The target is an anti-sigma regulatory factor (Ser/Thr protein kinase) from an unclassified Mucilaginibacter.

Target sequence: MHNKQFEFLKSSYHLSSDIQQIIGFINDELPSTAPVDELVFKAKIIVTELLTNSLKHAGVNSTIIDVKINERDISILKIDFGNPLSIIQKNYPVNTKIPISNDILHTLYAILDSRKNINFFCDEINMDDILAVENIVEHFGLLIITKAADKFTYHYNEQTKENLFEVTLKF

Starting nanobody, numbered sequentially along the chain: DVQLQASGGGSVQAGGSLRLSCVASQNGIYNMIMGWYRQVPGSQRERVALIFRQSINYAGSVEGRFTISRDNAKNSIYLQMNNLKPEDSAVYYCRANVNGNYWGQGTQVTVSS

A model of the two together, with the target as the first chain:
Amino acid sequence: MHNKQFEFLKSSYHLSSDIQQIIGFINDELPSTAPVDELVFKAKIIVTELLTNSLKHAGVNSTIIDVKINERDISILKIDFGNPLSIIQKNYPVNTKIPISNDILHTLYAILDSRKNINFFCDEINMDDILAVENIVEHFGLLIITKAADKFTYHYNEQTKENLFEVTLKF
Amino acid sequence: DVQLQASGGGSVQAGGSLRLSCVASQNGIYNMIMGWYRQVPGSQRERVALIFRQSINYAGSVEGRFTISRDNAKNSIYLQMNNLKPEDSAVYYCRANVNGNYWGQGTQVTVSS
């Protein structure tokens, strides 16, 4: 198990350098038996969207990226202190598929579980759900991450005011 | 469901060139990971090239000889294969990595010495 935590200040914009630090760690610590180039390619897409998401959401001075690598997967956890995703604020029912974004091929859905985790997935375009999605641009990065990841979850800790975005890449 | 149609395989002498095409059923391929993989019988599929937006990755064995490209208007990716070698002989597959994996049907490339 290899673990490293990165902290970035939003007041100083170094997105390309920040991404390269994280990707360099992943590249160096993946086992030689893993498909390193493909995993690094996916991880770069995911980290880019996670950090861009932090830059878009006001009220955040720092962003933490925690990377864990074992023999079977990479876990990328982003922690920030911005406002929670709007889906949390709207009190949706547990275990209900909620359309939150789409492109021309897929609709991004969220499911809130009983532990207040949101699980993201995408599925083929559904005409009934297209009309329910009001702001594709606001959540487009989440759709990109979901397409690249094996698992993508979100949790808002109300006590600590932390947004926790967790992405898993399996190998 | 993304459907992928690959074409352009064939037989060529070593040192020759081929261009593979993969047409996706719908547009929007700019924002998904697309790529080419190849497989010889008895082996696992191996990555040849990946593309996502402006980012491109090649397997070391093909870098400098193969070029992946994308035409968003035609919903297509391409693989230009130059200076082909007998070890490039394989079934080539295009792939879209979206909520799992969508694979095209393979196209055979045969390089004779």

All structures and binding effects described here are computed predictions, not measurements.

## Mutant 1

What does replacing N with I at position 31, in the binder's CDR1, do to the starting design?

Result: Predicted affinity falls sharply. Binder N31 rests against target F140 and I144, whereas the mutant has no reliable bound arrangement. Isoleucine might seem suited to these nonpolar neighbours, but its branched shape may fit poorly. The starting design remains the current lead.

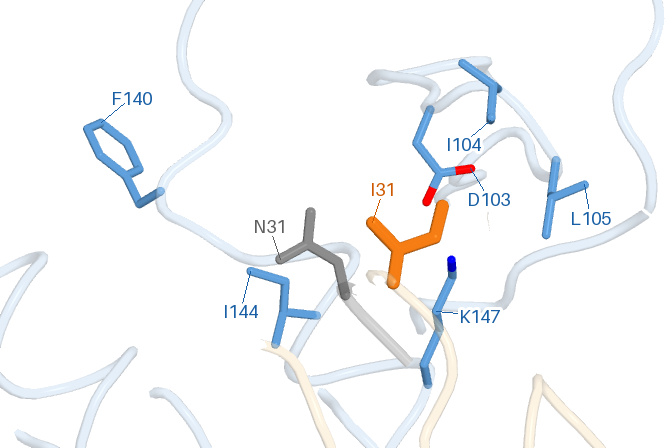
N to I at position 31 near target F140 and I144, with the old side chain gray, the new one orange and target residues blue. The close-ups each come from a single predicted structure, whose polar contacts are dashed; the description keeps to bonds found in a majority of the models.

## Mutant 2

What follows from two CDR3 replacements, R to S at position 95 and N to Q at position 99?

Result: The modelled interaction gets much stronger, and both replacements enter the current lead. Binder R95 forms a salt bridge with target E38 but lies near the like-charged K42; S95 gives up both attraction and repulsion. Binder Q99 keeps the packing and hydrogen bond that N99 makes with target C122, adds packing against F121 and T146, and forms a backbone-to-backbone hydrogen bond with K147. Its extra methylene plausibly supplies the reach, though this pair cannot apportion the credit.

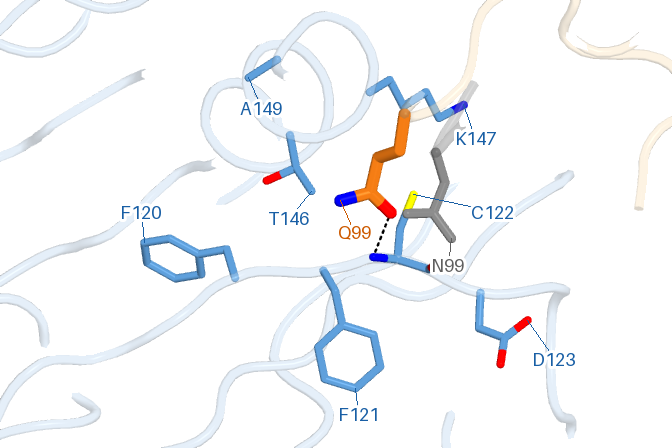
N to Q at position 99, with target F121, C122, T146 and K147.

## Mutant 3

How does CDR2 respond to I to A at position 51 together with F to Y at position 52?

Result: The pair is expected to reduce affinity greatly and is dropped. Binder position 51 only grazes target F41 either way. Binder F52 lies against target F41, I45 and I144; Y52 loses I144, and binder N31 loses target F140. A hydroxyl may suit this nonpolar patch poorly, although A51 could also weaken the loop's support.

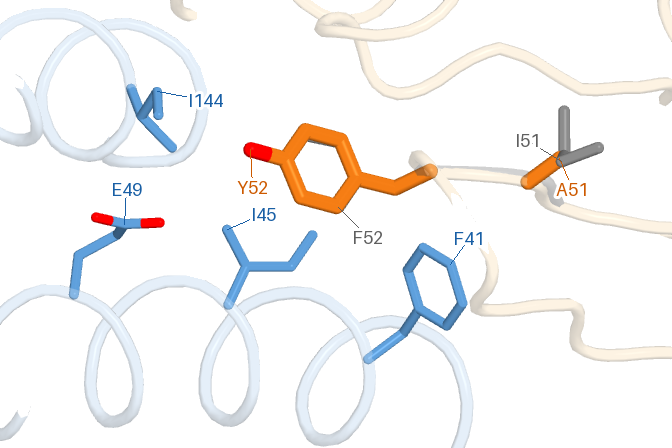
I to A at position 51 and F to Y at position 52, with target F41, I45 and I144.

## Mutant 4

What is the effect of G to R at position 28, in CDR1?

Result: Predicted affinity falls steeply, so glycine stays. Binder G28 just brushes target L105, while R28 settles against I104. That new contact does not explain the loss; perhaps the loop needs a backbone shape that glycine adopts more easily.

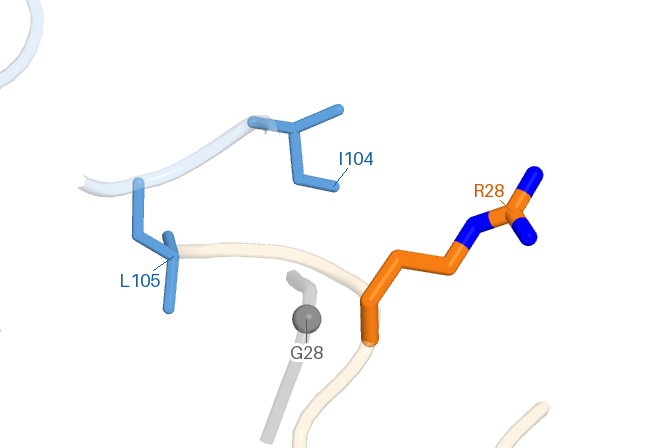
G to R at position 28 beside target I104 and L105.

## Mutant 5

What happens with N to D at position 31 in CDR1 and Q to N at position 99 in CDR3?

Result: The modelled interaction gets far weaker, and neither replacement is kept. In the current lead, binder N31 meets target F140, and binder Q99 engages target F121, C122, T146 and K147. The mutant cannot be placed with confidence. A charge beside a nonpolar surface, a shorter reach from CDR3, or both could be responsible.

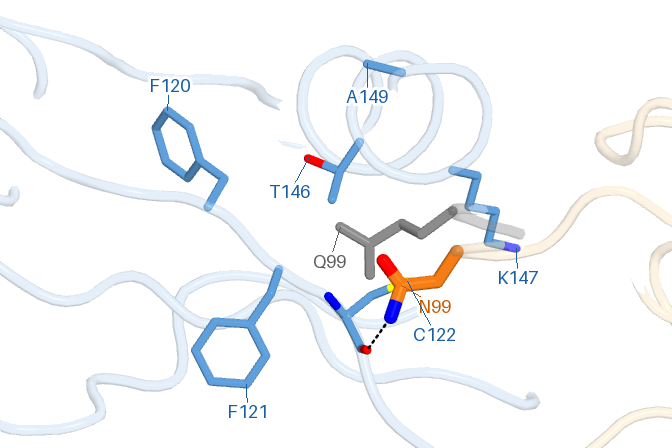
Q to N at position 99 near target F121, C122, T146 and K147.

## Mutant 6

How does F to S at position 52, in CDR2, fare alone?

Result: This replacement is expected to reduce affinity severely, and F52 is retained. Without the ring that spans target F41, I45 and I144, the binder finds no dependable binding position. Small, polar serine probably leaves that hydrophobic patch uncovered.

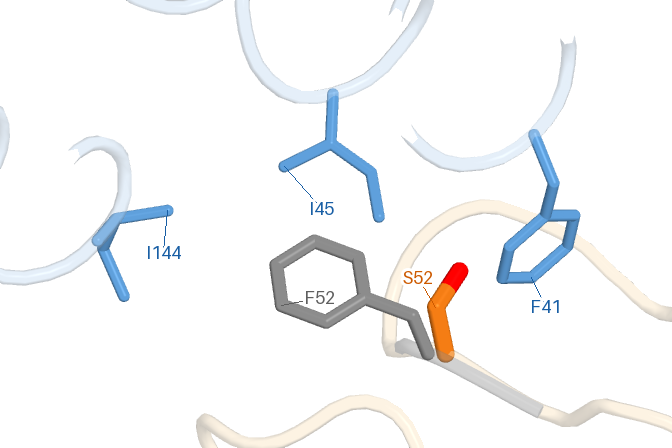
F to S at position 52, laid onto the earlier design's pose, with target F41, I45 and I144.

## Mutant 7

What comes of Y to K at position 102, in CDR3?

Result: Predicted affinity rises, and K102 joins S95 and Q99 in the current lead. Neither tyrosine nor lysine touches the target consistently here, so the contacts do not explain the gain. An indirect effect of charge or loop shape is possible.

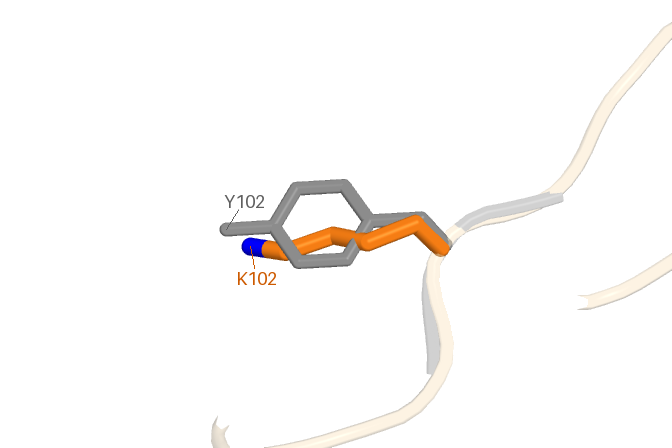
Y to K at position 102, with no target residue close enough to draw.

## Mutant 8

What if CDR2 takes both L to I at position 50 and N to F at position 57?

Result: There is a large fall in predicted affinity, and the current lead stands. Binder L50 contacts target E38 and F41, and binder N57 also leans on F41; the mutant's placement is uncertain. Branching nearer the backbone at 50 or a bulky ring at 57 might spoil the fit around that target residue.

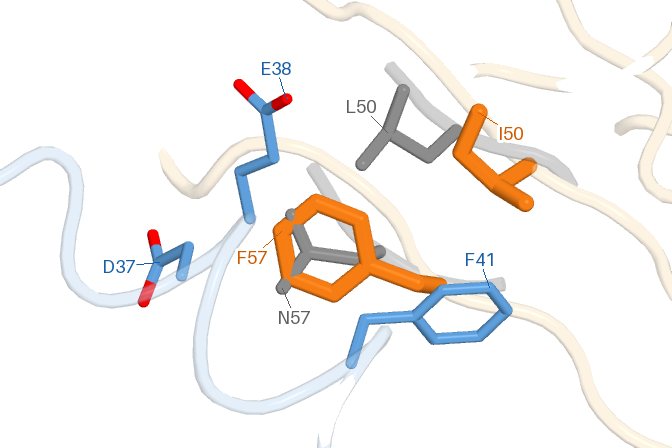
L to I at position 50 and N to F at position 57, with target D37, E38 and F41.

## Mutant 9

How do F to G at position 52 in CDR2 and N to T at position 97 in CDR3 act together?

Result: They make the modelled interaction much weaker and are set aside. Binder G52 only skims target F41, binder N31 loses target I144, and binder R53 loses its salt bridge to target E49. Binder T97 sits more closely against target K42 and A148 than N97 does, and new contacts appear elsewhere, including a hydrogen bond from binder N31 to target D103. These apparently cannot make up for the missing ring.

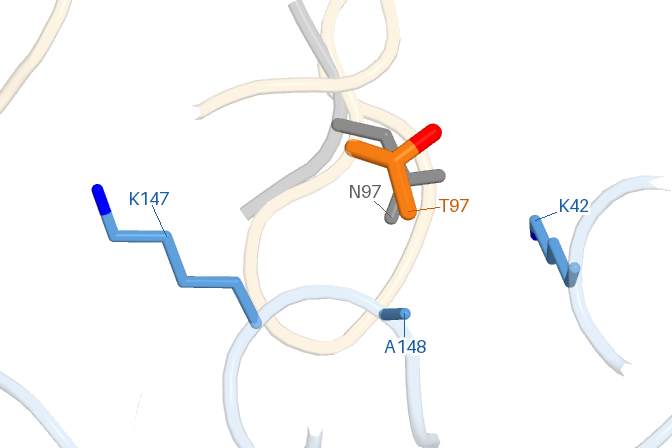
N to T at position 97 among target K42, K147 and A148.

## Mutant 10

What is the outcome of F to Y at position 52 with N to T at position 57, both in CDR2?

Result: Predicted affinity falls a long way, so neither is adopted. Binder T57 preserves the contact with target F41, and binder I33 gains target A148, but binder Y52 and N31 both lose target I144. Both tyrosine mutants thus miss I144, suggesting that the hydroxyl shifts the ring, though neither tests it alone.

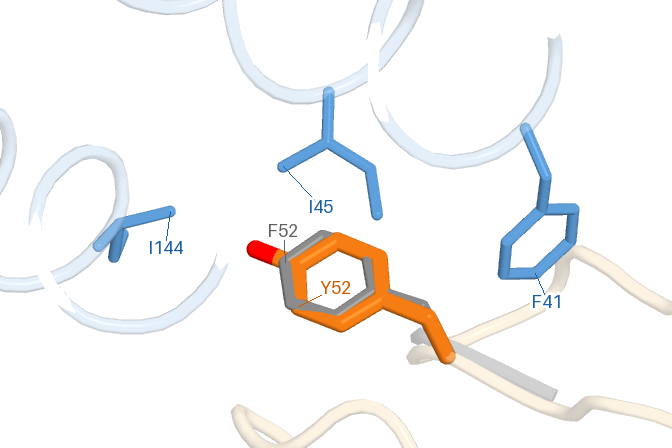
F to Y at position 52, with target F41, I45 and I144.

## Mutant 11

What do I to P at position 33 in CDR1 and S to R at position 55 in CDR2 produce?

Result: Together they are expected to reduce affinity markedly, and both are discarded. Binder I33 lies against target F41 and I45, and binder S55 against F41. No trustworthy complex emerges for the mutant. Proline could distort the backbone, while arginine could crowd target F41 or repel the nearby K44.

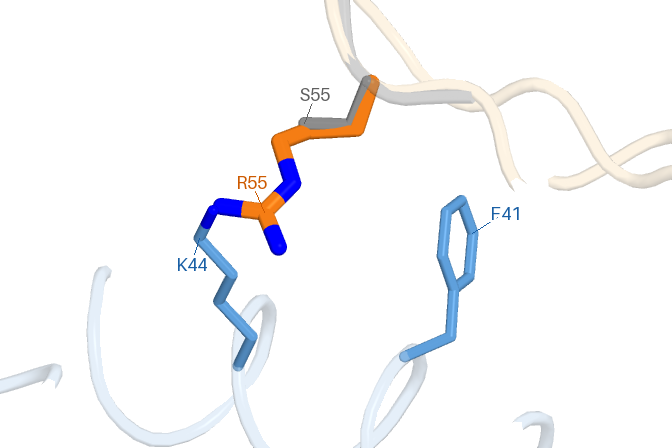
S to R at position 55, laid onto the earlier design's pose, with target F41 and K44.

## Mutant 12

How does R to H at position 53, in CDR2, compare with the current lead?

Result: The modelled interaction gets weaker, and arginine stays. Binder R53 forms a salt bridge with target E49, whereas H53 has no lasting target contact. Shorter and mostly uncharged at neutral pH, histidine probably lacks both the reach and the charge for this pairing.

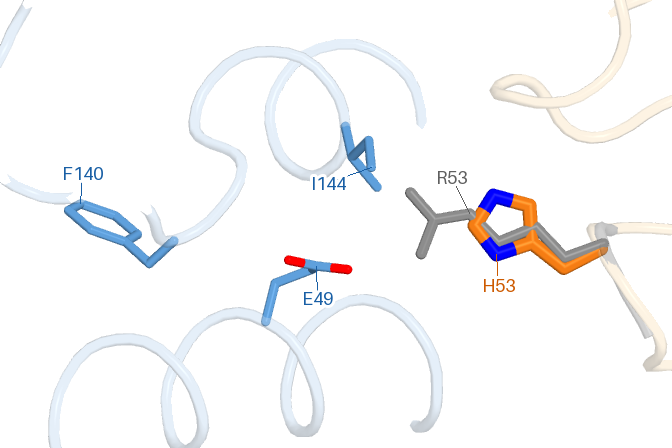
R to H at position 53, with target E49, F140 and I144.

## Mutant 13

What does Q to N at position 99, in CDR3, do by itself?

Result: Predicted affinity falls substantially, so Q99 is kept. Binder Q99 nestles against target C122 and T146 and hydrogen bonds to the backbones of C122 and K147. Here N99 merely brushes target K147 and A149, and new contacts from binder I33 and R47 do not compensate. This isolates the value of glutamine's length and suggests that it contributes to the gain in mutant 2.

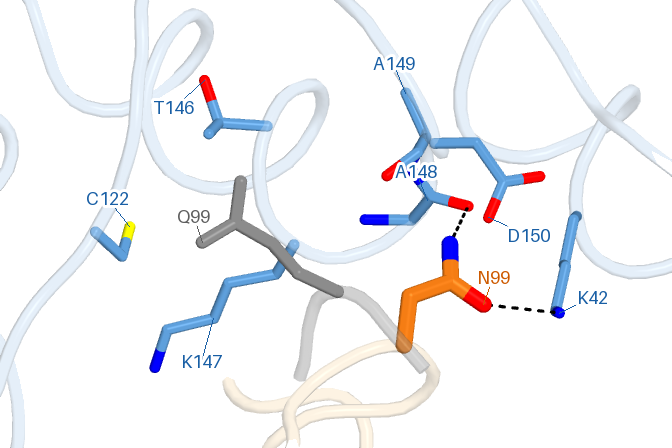
Q to N at position 99, with target C122, T146, K147 and A149.

## Mutant 14

Where does L to F at position 50, in CDR2, leave the design?

Result: The modelled interaction becomes far weaker, and leucine remains. Both side chains contact target E38 and F41, and binder R47 even gains packing against target D37. The contacts offer no explanation, although the larger, rigid ring may fit the space less comfortably.

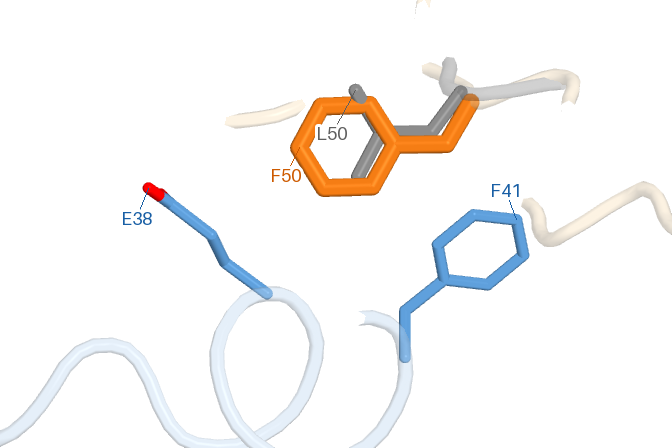
L to F at position 50 beside target E38 and F41.

## Mutant 15

What is predicted for N to D at position 27, in CDR1?

Result: Predicted affinity is essentially unchanged, and the current lead keeps N27. Either residue rests on target I104, and in the mutant binder R47 adds packing against target D37. The similar shapes of asparagine and aspartate may matter more here than their different charges.

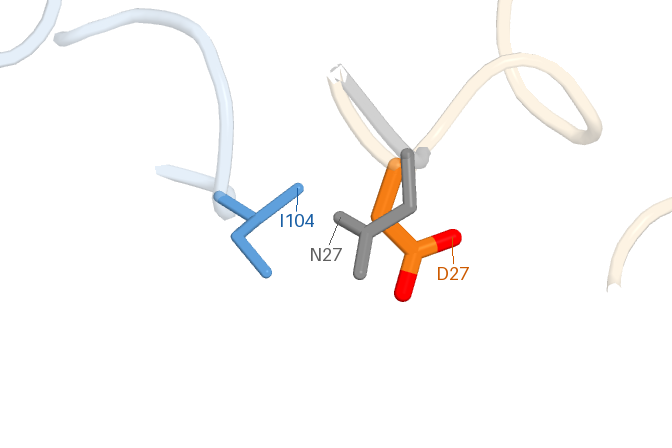
N to D at position 27 next to target I104.

## Mutant 16

What happens when CDR1 carries G to F at position 28 and M to K at position 32?

Result: The combination is expected to reduce affinity heavily and goes no further. Binder M32 presses against target L105, which binder G28 lightly touches; the mutant has no well-defined placement. Lysine may put a charge against that leucine, and phenylalanine may strain the loop, but their effects cannot be separated.

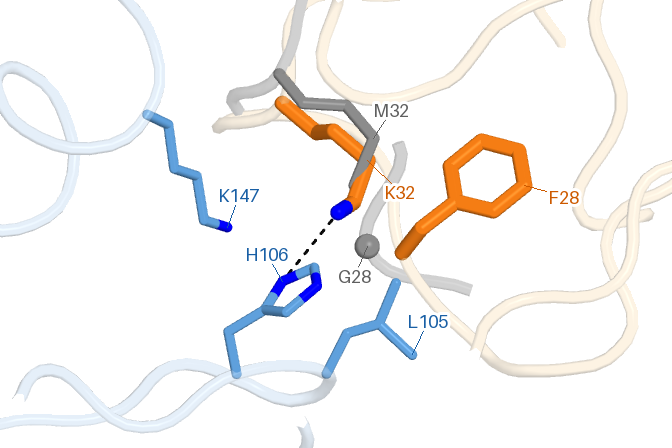
G to F at position 28 and M to K at position 32, with target L105, H106 and K147.

## Mutant 17

What follows from N to S at position 31 in CDR1 plus S to R at position 95 in CDR3?

Result: Predicted affinity falls sharply, leaving the current lead in place. Where binder N31 contacts target F140 and I144, the shorter S31 only grazes F140. Binder R95 recovers its salt bridge with target E38 along with its proximity to the positive K42, and binder I33 gains target A148. Lost packing, renewed repulsion or both may account for the fall.

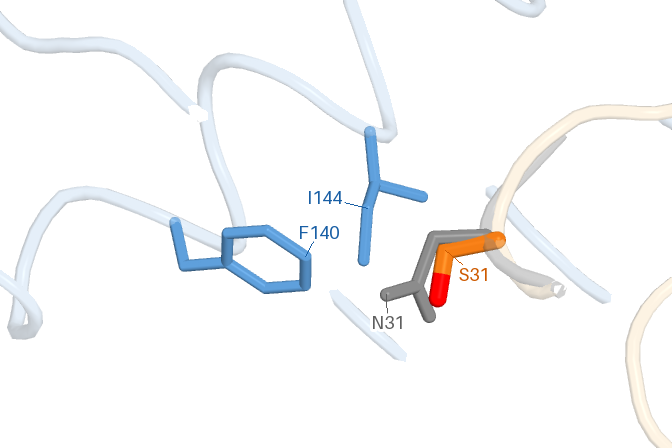
N to S at position 31 near target F140 and I144.

## Mutant 18

How does the binder fare with G to N at position 28 in CDR1 and V to A at position 98 in CDR3?

Result: The modelled interaction gets much weaker, and the pair is not kept. Binder V98 sits against target H106, while A98 scarcely reaches H106 and K147. At binder position 28, a glancing contact with target L105 gives way to equally light ones with D103 and F140, and binder N31 loses target I144. A shifted CDR1 and thinner CDR3 packing are both plausible causes.

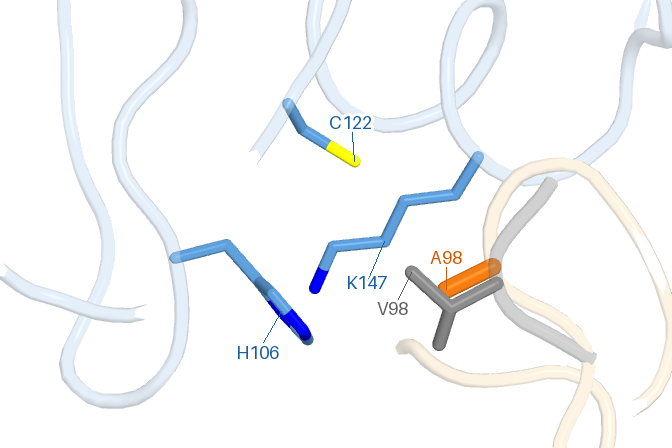
V to A at position 98, with target H106, C122 and K147.

## The final design

The best design overall is mutant 7, with predicted affinity far above that of the start. It carries R to S at position 95, N to Q at position 99 and Y to K at position 102.

Final sequence: DVQLQASGGGSVQAGGSLRLSCVASQNGIYNMIMGWYRQVPGSQRERVALIFRQSINYAGSVEGRFTISRDNAKNSIYLQMNNLKPEDSAVYYCSANVQGNKWGQGTQVTVSS

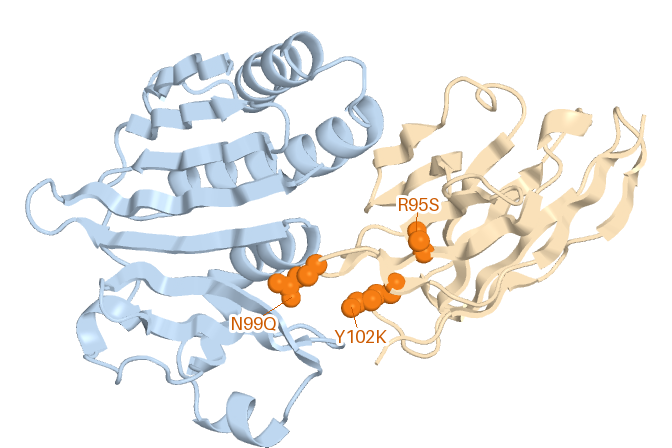
The whole final complex, with the target pale blue, the binder pale orange and side chains that differ from the start as orange spheres.

## What this target wants

The predictions favor closely fitted nonpolar side chains around target F41, I45 and I144. Binder F52 spans all three, supported by I33 and L50, while binder S55 and N57 flank target F41. In CDR1, they favor asparagine at 31 against target F140 and I144, and glycine at 28. Binder M32 covers target L105, and position 27 accepts asparagine or aspartate.

Among polar contacts, the clearest predicted preferences are glutamine at binder position 99, reaching target C122, T146 and K147, and arginine at 53, pairing with target E49. In the binder's framework, Y37 hydrogen bonds to target E38 and R47 pairs with target D37, though neither is varied. The favored CDR3 also has V98 against target H106, S95, whose separate contribution is unknown, and K102, which helps without a steady contact.

The predictions argue against a small residue at binder position 52, and probably tyrosine too, as well as phenylalanine at 50, isoleucine at 31, arginine at 28 and the shorter side chains tried at 53 and 99. Added bulk or hydrophobicity alone is not expected to enhance affinity; the shape and reach of each side chain appear to matter more.